User: The target is a bacterial rubredoxin-like domain-containing protein.

Target sequence: MKNYQCSKCGTALQSDKTPSAFNCPKGGHHQWTDLGEVGPNNYQCKKCGLLLKSKNTPSAFNCPSGGHHQWTKL

Starting antibody Fv: VH: EVQLVQSGAEVKKPGSSVKVSCKASGGTFRNHFISWVRQAPGQGLEWMGVIELLADFINYAQKFQGRVTITADESTSTAYMELSSLRSEDTAVYYCARRGQPGFYFASWGQGTLVTVSS VL: NFMLTQPHSVSESPGKTVTISCTRSSGDIGSDPVQWYQQRPGSAPTTVIYENNKRPSGVPDRFSGSIDSSSNSASLTISGLKTEDEADYYCQSYDFDTVAAVFGGGTKLTVL

The predicted pose of the binder on its target:
């Protein structure tokens, strides 16, 4: 079970595999980034505001607000 | 564009509880923060707490800790706020508000629910 | 935890410019994004400024926002003041560590 986020629209979800690319609300296809395994720790990005539960610090790649995520463990 | 529709006005007695609903339509419910904000007559906005389903995250303002319970039902796209041990000063309009992604501002507000606590 | 302080009321004539201040009690005003909401009587608030200085679609460019580190404050500026701008205005910041919103006390704008 992993956390995914679309770098275009910011939609996030948990899935065992890469989610469907169809029907991005920003148009065209989703661009999913694997942020890492779901786990008990809360992390929030200071740039895009995504809050998720993760095993380790999530991947910094492809923040939908541009560049890299800035994760803070809560 | 996410719309938030709240349950109707309520009149309650002191010491009782009230549970207000907030149904979201449009967008993806589980990616949104639903906050509850109240406004007493002639007063300012007061944040009460937040729920976010993706992280199973809930937090309450310290003033309401122990009296407020915020829940959500993803299958109906509905958030709930329950306030217990009501007093006359809890008379207010209660709003739900959604913080969208990406971003940090309340993009959508419910229409408000008047709760009147009369002795 | 921090507080946001606004003046209780401001007034100005149509066509003029008004500035509403929002002073943060502790920590740096620039540490967390500041929003501004307009609220007319009987209605829910609506966003006029988000993330310090950004306008949502449909908000006129005569609404502008800024922050000032030296006074530790945010400002909402409304130029070309119109009678329909008469409303209550709230600043709001985000306490990132607690995932909590912090509202200012609100400012009643009168256009006379």
């Amino acid at each position: 079970m992993k956390n995914y986020q679309c770098s275009k629209c910011g939609t996030a979800l948990q899935s065992d595999k890469t989610p469907s690319a169809f029907n991005c609300p920003k148009g065209g296809h989703h661009q999913w980034t694997d942020l890492g395994e779901v786990g008990p720790n809360n992390y929030q990005c200071k740039k895009c505001g995504l809050l998720l539960k993760s095993k380790n610090t999530p991947s910094a790649f492809n923040c939908p607000s541009g560049g890299h995520h800035q994760w803070t463990k809560l | 564009e996410v719309q938030l529709v709240q349950s109707g006005a309520e009149v309650k007695k002191p010491g009782s509880s009230v549970k207000v609903s907030c149904k979201a339509s449009g967008g993806t419910f589980r990616n949104h923060f639903i906050s509850w904000v109240r406004q007493a007559p002639g007063q300012g906005l007061e944040w009460m707490g937040v729920i976010e389903l993706l992280a199973d995250f809930i937090n309450y303002a310290q003033k309401f800790q122990g009296r407020v319970t915020i829940t959500a039902d993803e299958s109906t796209s509905t958030a709930y706020m329950e306030l217990s041990s009501l007093r006359s000063e809890d008379t207010a309009v209660y709003y739900c508000a959604r913080r969208g992604q990406p971003g940090f501002y309340f993009a959508s507000w419910g229409q408000g629910t008047l709760v009147t606590v009369s002795s | 935890n921090f507080m946001l302080t606004q003046p209780h009321s401001v007034s100005e004539s149509p066509g003029k410019t008004v500035t509403i201040s929002c002073t943060r009690s502790s920590g740096d005003i620039g540490s967390d994004p500041v929003q501004w909401y307009q609220q007319r009587p009987g209605s829910a608030p609506t966003t006029v400024i988000y993330e310090n200085n950004k306008r949502p679609s449909g908000v006129p460019d005569r609404f502008s926002g800024s922050i000032d580190s030296s006074s530790n404050s945010a400002s909402l500026t409304i130029s070309g003041l119109k009678t329909e701008d008469e409303a209550d205005y709230y600043c709001q910041s985000y306490d990132f560590d607690t995932v909590a919103a912090v509202f200012g006390g609100g400012t009643k704008l009168t256009v006379l």

Reply: Every structure and binding effect discussed here is computed rather than measured.

User: Numbering sequentially along the binder's heavy (H:) and light (L:) chains, does H:R99L send binding up, down, or leave it flat?

Reply: Down, and far down, in the prediction. In CDR-H3, H:Arg99 hydrogen-bonds to the backbone of target Gly49, which a leucine side chain cannot do. That bond may be an important anchor, though the mutant has no reliable modelled pose to confirm what goes missing. The starting design remains the parent sequence.

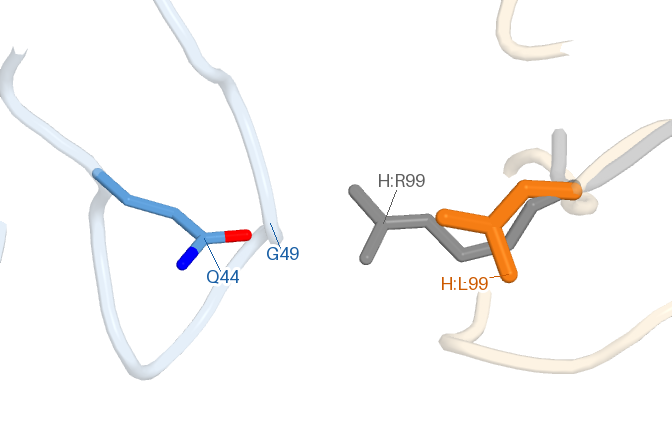
H:R99L is overlaid on the earlier design's pose near target Gln44 and Gly49, with the old side chain gray, the new one orange and target residues blue. Each close-up shows one of several predicted models, with close polar atoms joined by dashes; the discussion ignores those that don't recur across predictions.

User: Is binding better after H:T28I, or not?

Reply: Better, yes, as predicted. H:Thr28 in CDR-H1 has no consistent contact with the target, whereas isoleucine grazes target Thr11 and Leu13. Nearby, H:Asn31 stops resting against target Thr11. A more hydrophobic side chain may suit this edge of the site, although such light contact explains little. The mutation joins the parent sequence.

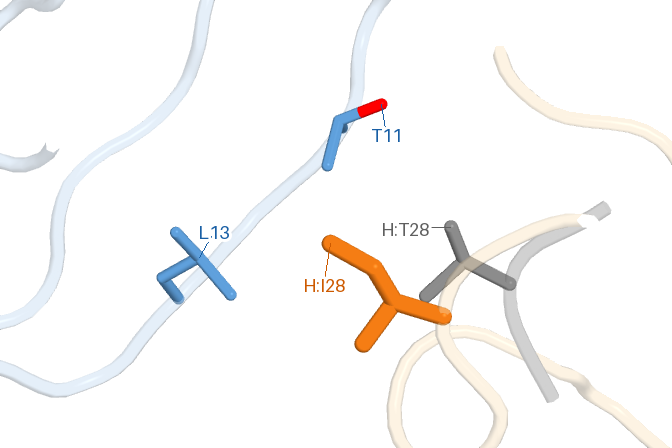
H:T28I is shown with target Thr11 and Leu13.

User: What would you expect from L:F96W?

Reply: Expect weaker binding, likely. L:Phe96 in CDR-L3 lies against target Gln44, Cys45, Lys46 and Thr72, and its backbone hydrogen-bonds to that glutamine. Tryptophan loses the bond and the threonine contact. L:Val99 gains contact with target Leu74, while H:Arg99 loses its packing against target Gly49. The larger ring may nudge the loop out of position, and the parent sequence keeps phenylalanine.

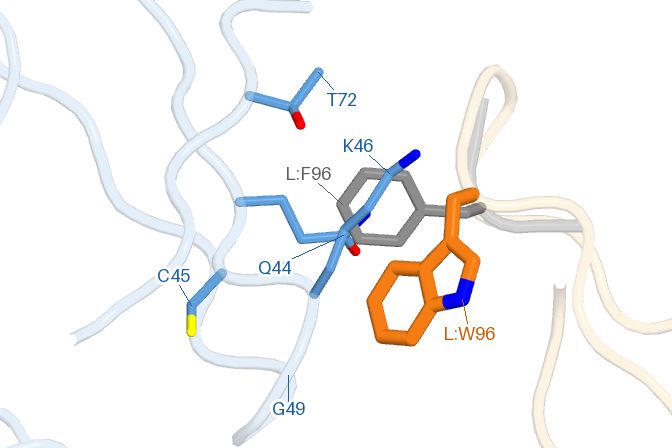
L:F96W is shown with target Gln44, Cys45, Lys46 and Thr72.

User: Could L:F96I weaken the interaction?

Reply: Unlikely; predicted binding stays similar. Isoleucine retains only target Lys46 among the ring's packing partners, but the backbone bond to target Gln44 survives, and L:Val99 now meets target Leu51. This suggests that backbone placement matters more here than broad aromatic contact. The parent sequence is unchanged.

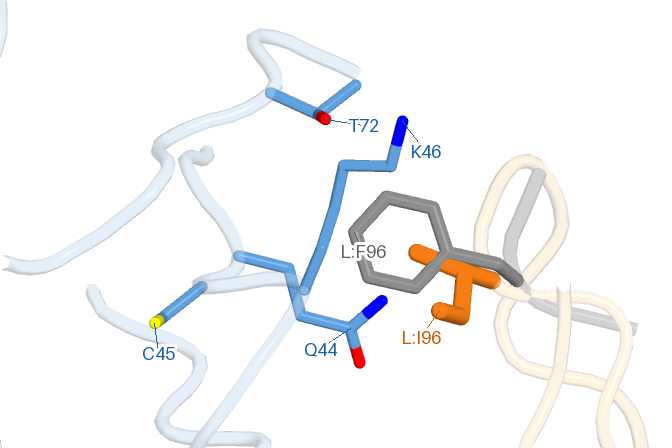
L:F96I is shown with target Gln44, Cys45, Lys46 and Thr72.

User: Up, down, or flat: how does H:L54F affect binding?

Reply: Up, by the prediction. H:Leu54 in CDR-H2 sits against target Ala12, Leu13 and Gln14. Phenylalanine keeps these neighbours and also reaches target Leu50 and Leu52, bridging separate strands.

The backbone bond from this position to target Gln14 disappears, as do the salt bridge and packing between H:Asp56 and target Lys53. The H:Ala55 backbone switches its hydrogen bond from target Asn42 to Lys53. Wider hydrophobic coverage plausibly outweighs the polar losses, and the mutation is carried forward.

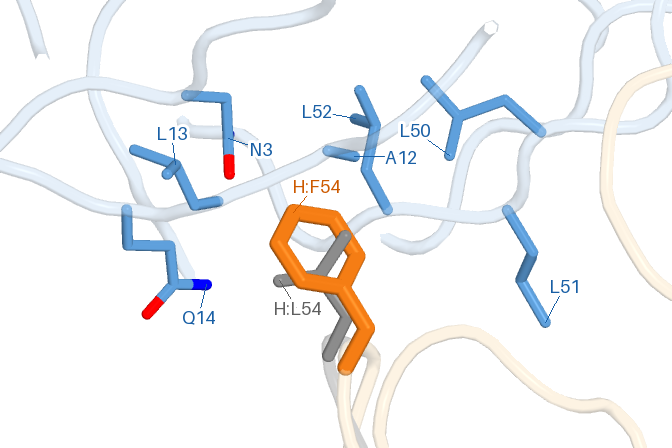
H:L54F is shown with target Ala12, Leu13, Gln14, Leu50 and Leu52.

User: Does H:I28R make binding better, or not?

Reply: It does not; predicted binding is worse. In the current parent sequence, H:Ile28 rests on target Thr11. Arginine lies against target Leu13 instead, and H:Asn31 loses its packing with target Ala12. A long, charged side chain may fit this edge poorly and disturb its neighbour. Isoleucine stays.

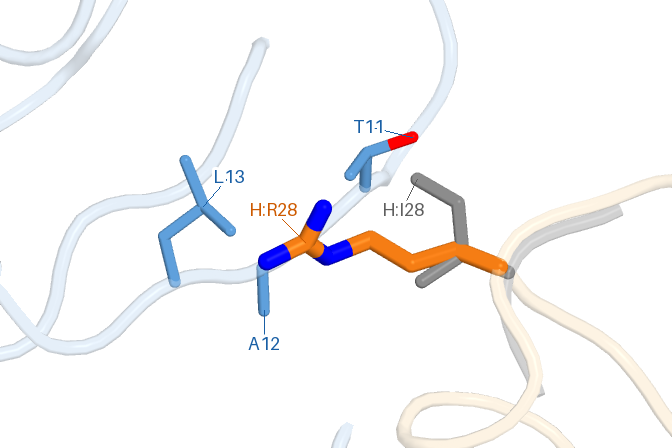
H:I28R is shown with target Thr11, Ala12 and Leu13.

User: What should I expect if H:E52Y is applied?

Reply: Expect stronger binding, probably. H:Glu52 in CDR-H2 only brushes target Leu51, while tyrosine both lies against it and hydrogen-bonds to its backbone. H:Gln101 also gains a bond to the backbone of target Gly10, although H:Ile28 loosens from target Thr11 and H:Ala55 loses its bond to target Lys53.

Tyrosine seems suited to a strand that offers both a nonpolar side chain and an accessible backbone. This mutant becomes the parent sequence.

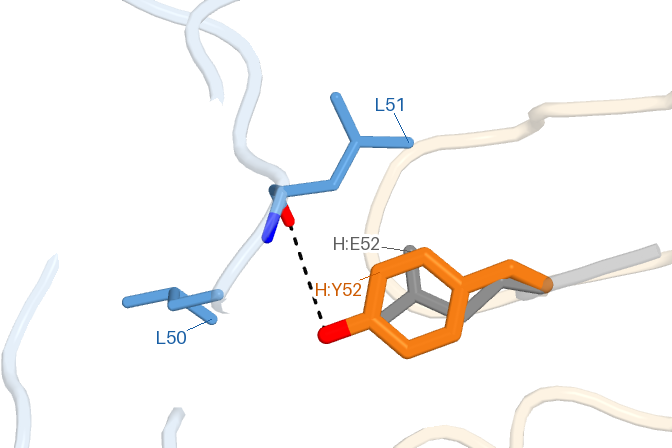
H:E52Y is shown with target Leu50 and Leu51.

User: Could H:Y52S weaken the interaction?

Reply: Yes, it is predicted to. Serine makes no lasting target contact, presumably being too short to reach target Leu51. H:Asn31 and H:Phe54 lose packing with target Ala12 and Leu50, respectively, and H:Gln101 loses its bond to target Gly10. New bonds from the CDR-H2 backbone to target Gln14 and Asn42, plus contact between H:Asp56 and target Lys53, apparently cannot compensate. Tyrosine is retained.

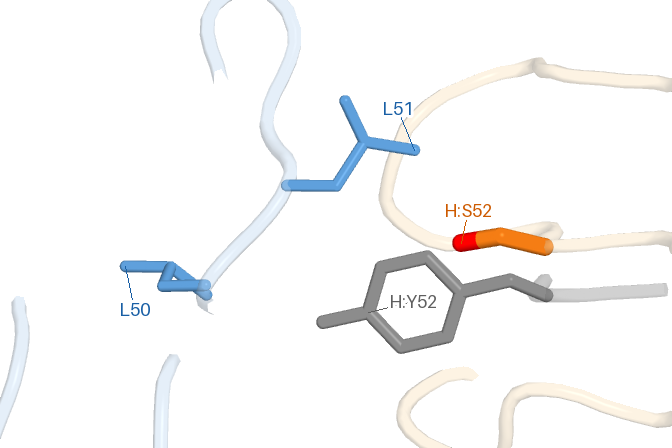
H:Y52S is shown with target Leu50 and Leu51.

User: Is binding up, down, or flat with H:I28L?

Reply: Flat, as modelled. H:Ile28 now only skims target Thr11, and leucine makes similarly faint contact with target Thr11, Ala12 and Leu13. Either aliphatic shape seems acceptable at this peripheral position. The parent sequence keeps isoleucine.

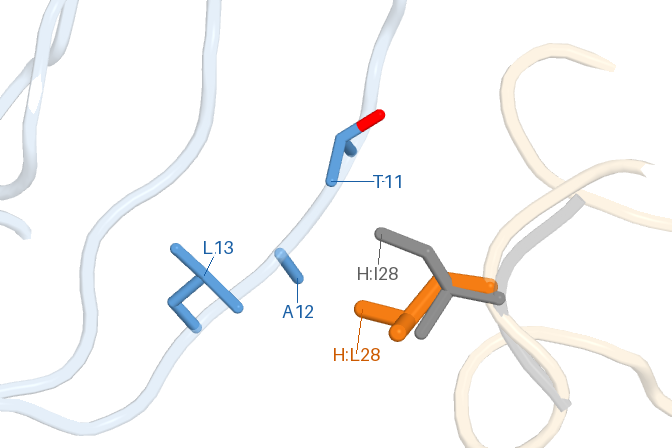
H:I28L is shown with target Thr11, Ala12 and Leu13.

User: Is binding better after H:N31D, or not?

Reply: No, it is computed to be worse. H:Asn31 in CDR-H1 sits against target Ala12 and hydrogen-bonds to its backbone. Aspartate shifts both interactions to target Thr11, while H:Arg30 takes up the target Ala12 bond and contacts target Leu13. Asparagine's amide can donate a hydrogen bond to a backbone carbonyl and charged aspartate cannot, which may explain the difference. Asparagine stays.

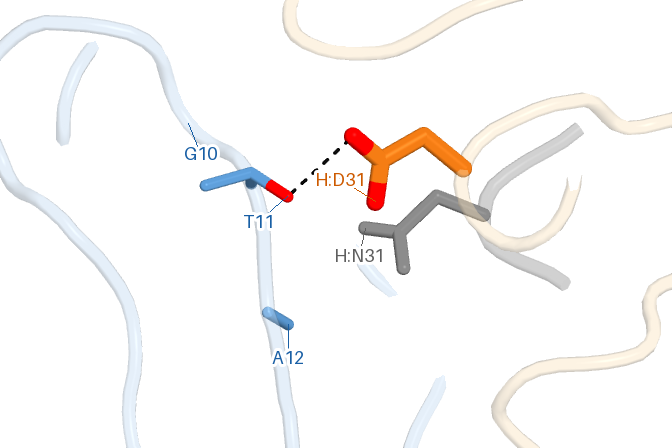
H:N31D is shown with target Gly10, Thr11 and Ala12.

User: What would you expect of the H:Y52R mutant?

Reply: Expect much weaker binding. Like tyrosine, arginine contacts target Leu51 and bonds to its backbone. Packing with target Ala12 and Leu50 is lost at H:Asn31 and H:Phe54, while CDR-H2 gains interactions with target Gln14, Asn42 and Lys53. These changes do not explain so large a drop. One possibility is the cost of partly burying a positive charge beside a hydrophobic patch. The parent sequence keeps tyrosine.

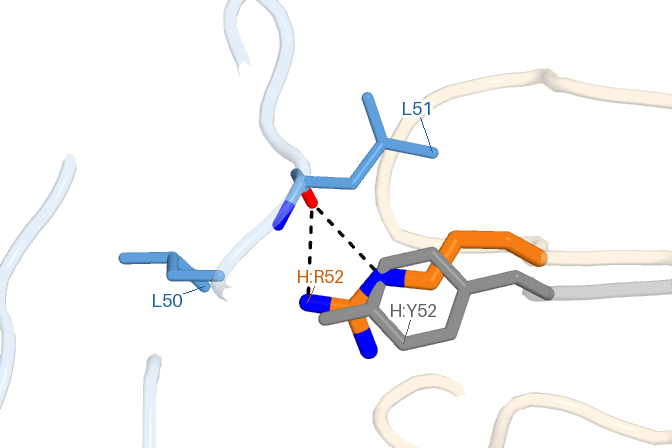
H:Y52R is shown with target Leu50 and Leu51.

User: Could H:F104T weaken binding to the target?

Reply: Yes, weakening is the predicted result. H:Phe104 in CDR-H3 spreads across target Lys46, Lys47, Cys48 and Gly49. Threonine only grazes that stretch and misses the cysteine. A broad ring can cover backbone and the nonpolar stems of lysines, which a small polar side chain probably cannot match. The mutation is left out.

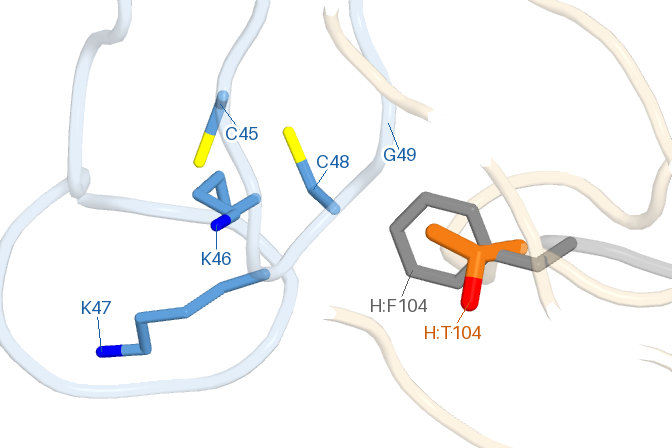
H:F104T is shown with target Cys45 through Gly49.

User: Up, down, or flat for H:N31I?

Reply: Down, according to the prediction. Isoleucine leans on target Thr11, giving up asparagine's packing and backbone bond at target Ala12. H:Gln101 also loses its bond to target Gly10. Together with the aspartate mutant, this points to a need for a side-chain hydrogen-bond donor, so H:Asn31 remains.

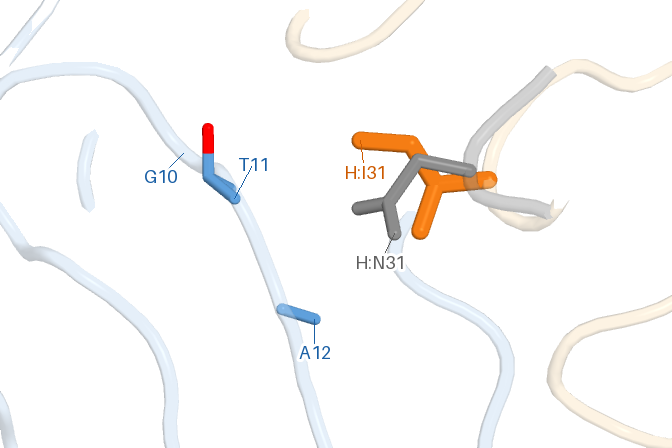
H:N31I is shown with target Gly10, Thr11 and Ala12.

User: Does L:V99T improve binding, or not?

Reply: No, modelled binding is worse. L:Val99 in CDR-L3 lightly touches target Gln44, Leu51 and Leu74, whereas threonine settles against the last of these alone. Elsewhere, H:Phe54 leaves target Leu50, and the bonds from H:Gln101 to target Gly10 and from L:Phe96 to target Gln44 disappear. Swapping a methyl for a hydroxyl near these leucines may unsettle the wider fit. Valine is kept.

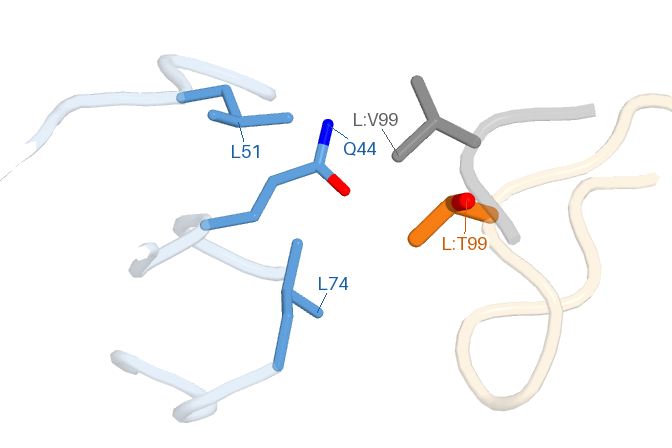
L:V99T is shown with target Gln44, Leu51 and Leu74.

User: What would you expect if the binder carried L:F96L?

Reply: Expect roughly unchanged binding. Leucine gives up the ring's packing against target Gln44 and Lys46 but preserves the backbone bond to that glutamine. As with isoleucine, the aromatic ring appears dispensable when the loop stays in place. The parent sequence is unchanged.

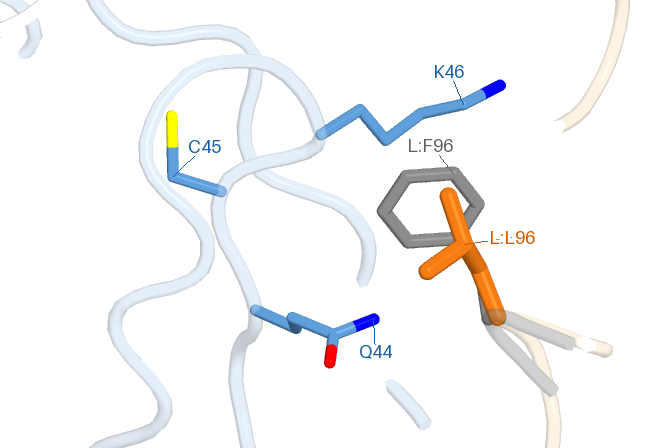
L:F96L is shown with target Gln44, Cys45 and Lys46.

User: Could H:F33A weaken the interaction?

Reply: Unlikely; it is predicted to stay similar. H:Phe33 in CDR-H1 rests on target Leu51, and alanine has no persistent target contact. Also lost are the packing of H:Gln101 on target Leu50, that of H:Phe104 on target Cys48, and the L:Phe96 bond to target Gln44.

In exchange, H:Tyr52 bonds to target Gln44, H:Arg99 bonds to the backbone of target Cys48, and H:Phe57 meets target Asn42. These gains may offset the losses. Phenylalanine stays in the parent sequence.

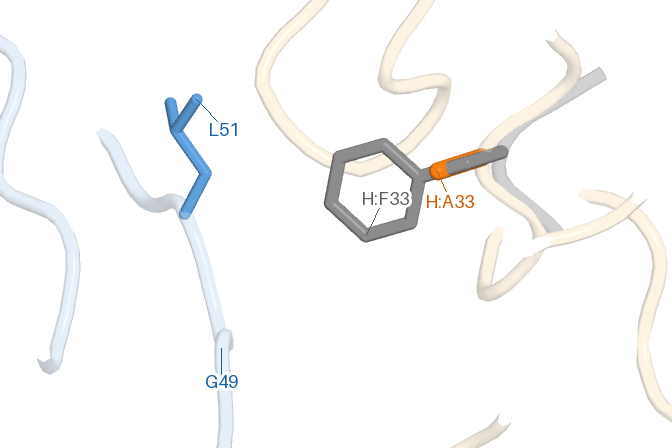
H:F33A is shown with target Gly49 and Leu51.

User: How does L:F96E affect binding: up, down, or flat?

Reply: Sharply down, in the prediction. Glutamate loses the backbone bond and packing at target Gln44 and only brushes target Lys46 and Leu74. H:Phe54 also loses target Leu50, and H:Gln101 its bond to target Gly10. No salt bridge forms with the nearby lysine, so the carboxylate may shed water with little in return. The mutation is not kept.

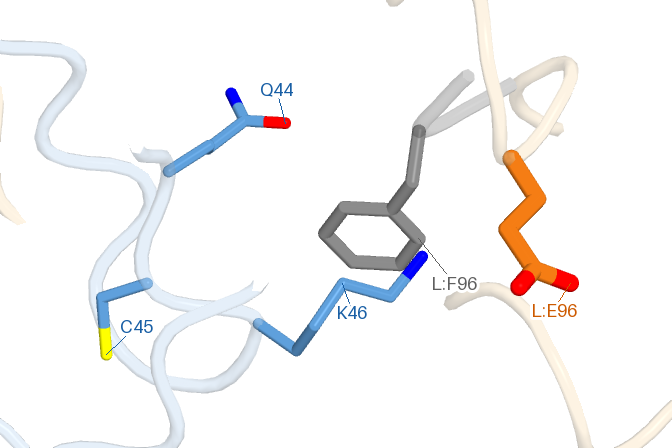
L:F96E is shown with target Gln44, Cys45 and Lys46.

User: Is binding better after H:P102L, or not?

Reply: No, it is predicted to be worse. H:Pro102 in CDR-H3 nestles against target Cys48 and Pro64, and leucine trades the latter for target Gly10. H:Gln101 gains packing with target Ala12 and bonds to the backbones of target Ala12 and Leu50. Meanwhile, H:Asn31 loses its hold on that alanine and H:Phe54 on that leucine. Proline's rigid ring may keep the loop in a shape that suits its neighbours, and it is retained.

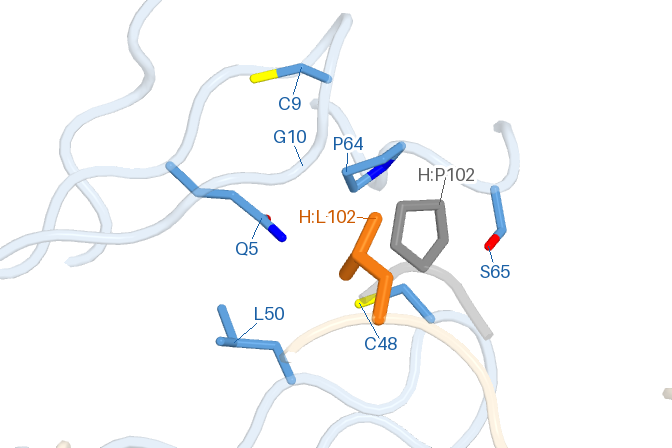
H:P102L is shown with target Gly10, Cys48, Leu50 and Pro64.

User: Which design is best overall?

Reply: The one carrying H:T28I, H:L54F and H:E52Y. Its predicted binding is far better than the starting design's, and its interface is modelled with confidence.

Final sequence: VH: EVQLVQSGAEVKKPGSSVKVSCKASGGIFRNHFISWVRQAPGQGLEWMGVIYLFADFINYAQKFQGRVTITADESTSTAYMELSSLRSEDTAVYYCARRGQPGFYFASWGQGTLVTVSS VL: NFMLTQPHSVSESPGKTVTISCTRSSGDIGSDPVQWYQQRPGSAPTTVIYENNKRPSGVPDRFSGSIDSSSNSASLTISGLKTEDEADYYCQSYDFDTVAAVFGGGTKLTVL

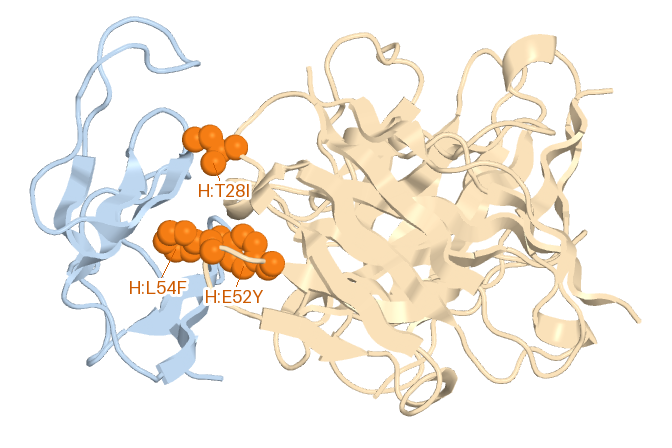
The whole final complex is shown with the target pale blue, the binder pale orange and the side chains that differ from the start as orange spheres.

User: What does this target want from a binder?

Reply: The predictions favor hydrophobic coverage of its strands, combined with hydrogen bonds to its backbone. In CDR-H2, that means aromatic side chains: H:Phe54 spans target Ala12 to Gln14 along with Leu50 and Leu52, and H:Tyr52 both covers and bonds to target Leu51. In CDR-H3, they favor H:Arg99 as a donor to target Gly49, with rigid H:Pro102 and broad H:Phe104 flanking the backbone bond from H:Gly103 to target Cys48.

CDR-H1 does best with the amide of H:Asn31 at target Ala12 and an aliphatic residue at H:28, while H:33 tolerates alanine. In CDR-L3, where L:Tyr94 and the L:96 backbone bond to target Gln44, phenylalanine, isoleucine and leucine serve about equally at L:96.

The predictions argue most strongly against leucine at H:99, arginine at H:52 and glutamate at L:96. They also disfavor small polar replacements at H:52, H:104 and L:99, aspartate or isoleucine at H:31, arginine at H:28, and the extra bulk of tryptophan at L:96 or leucine at H:102.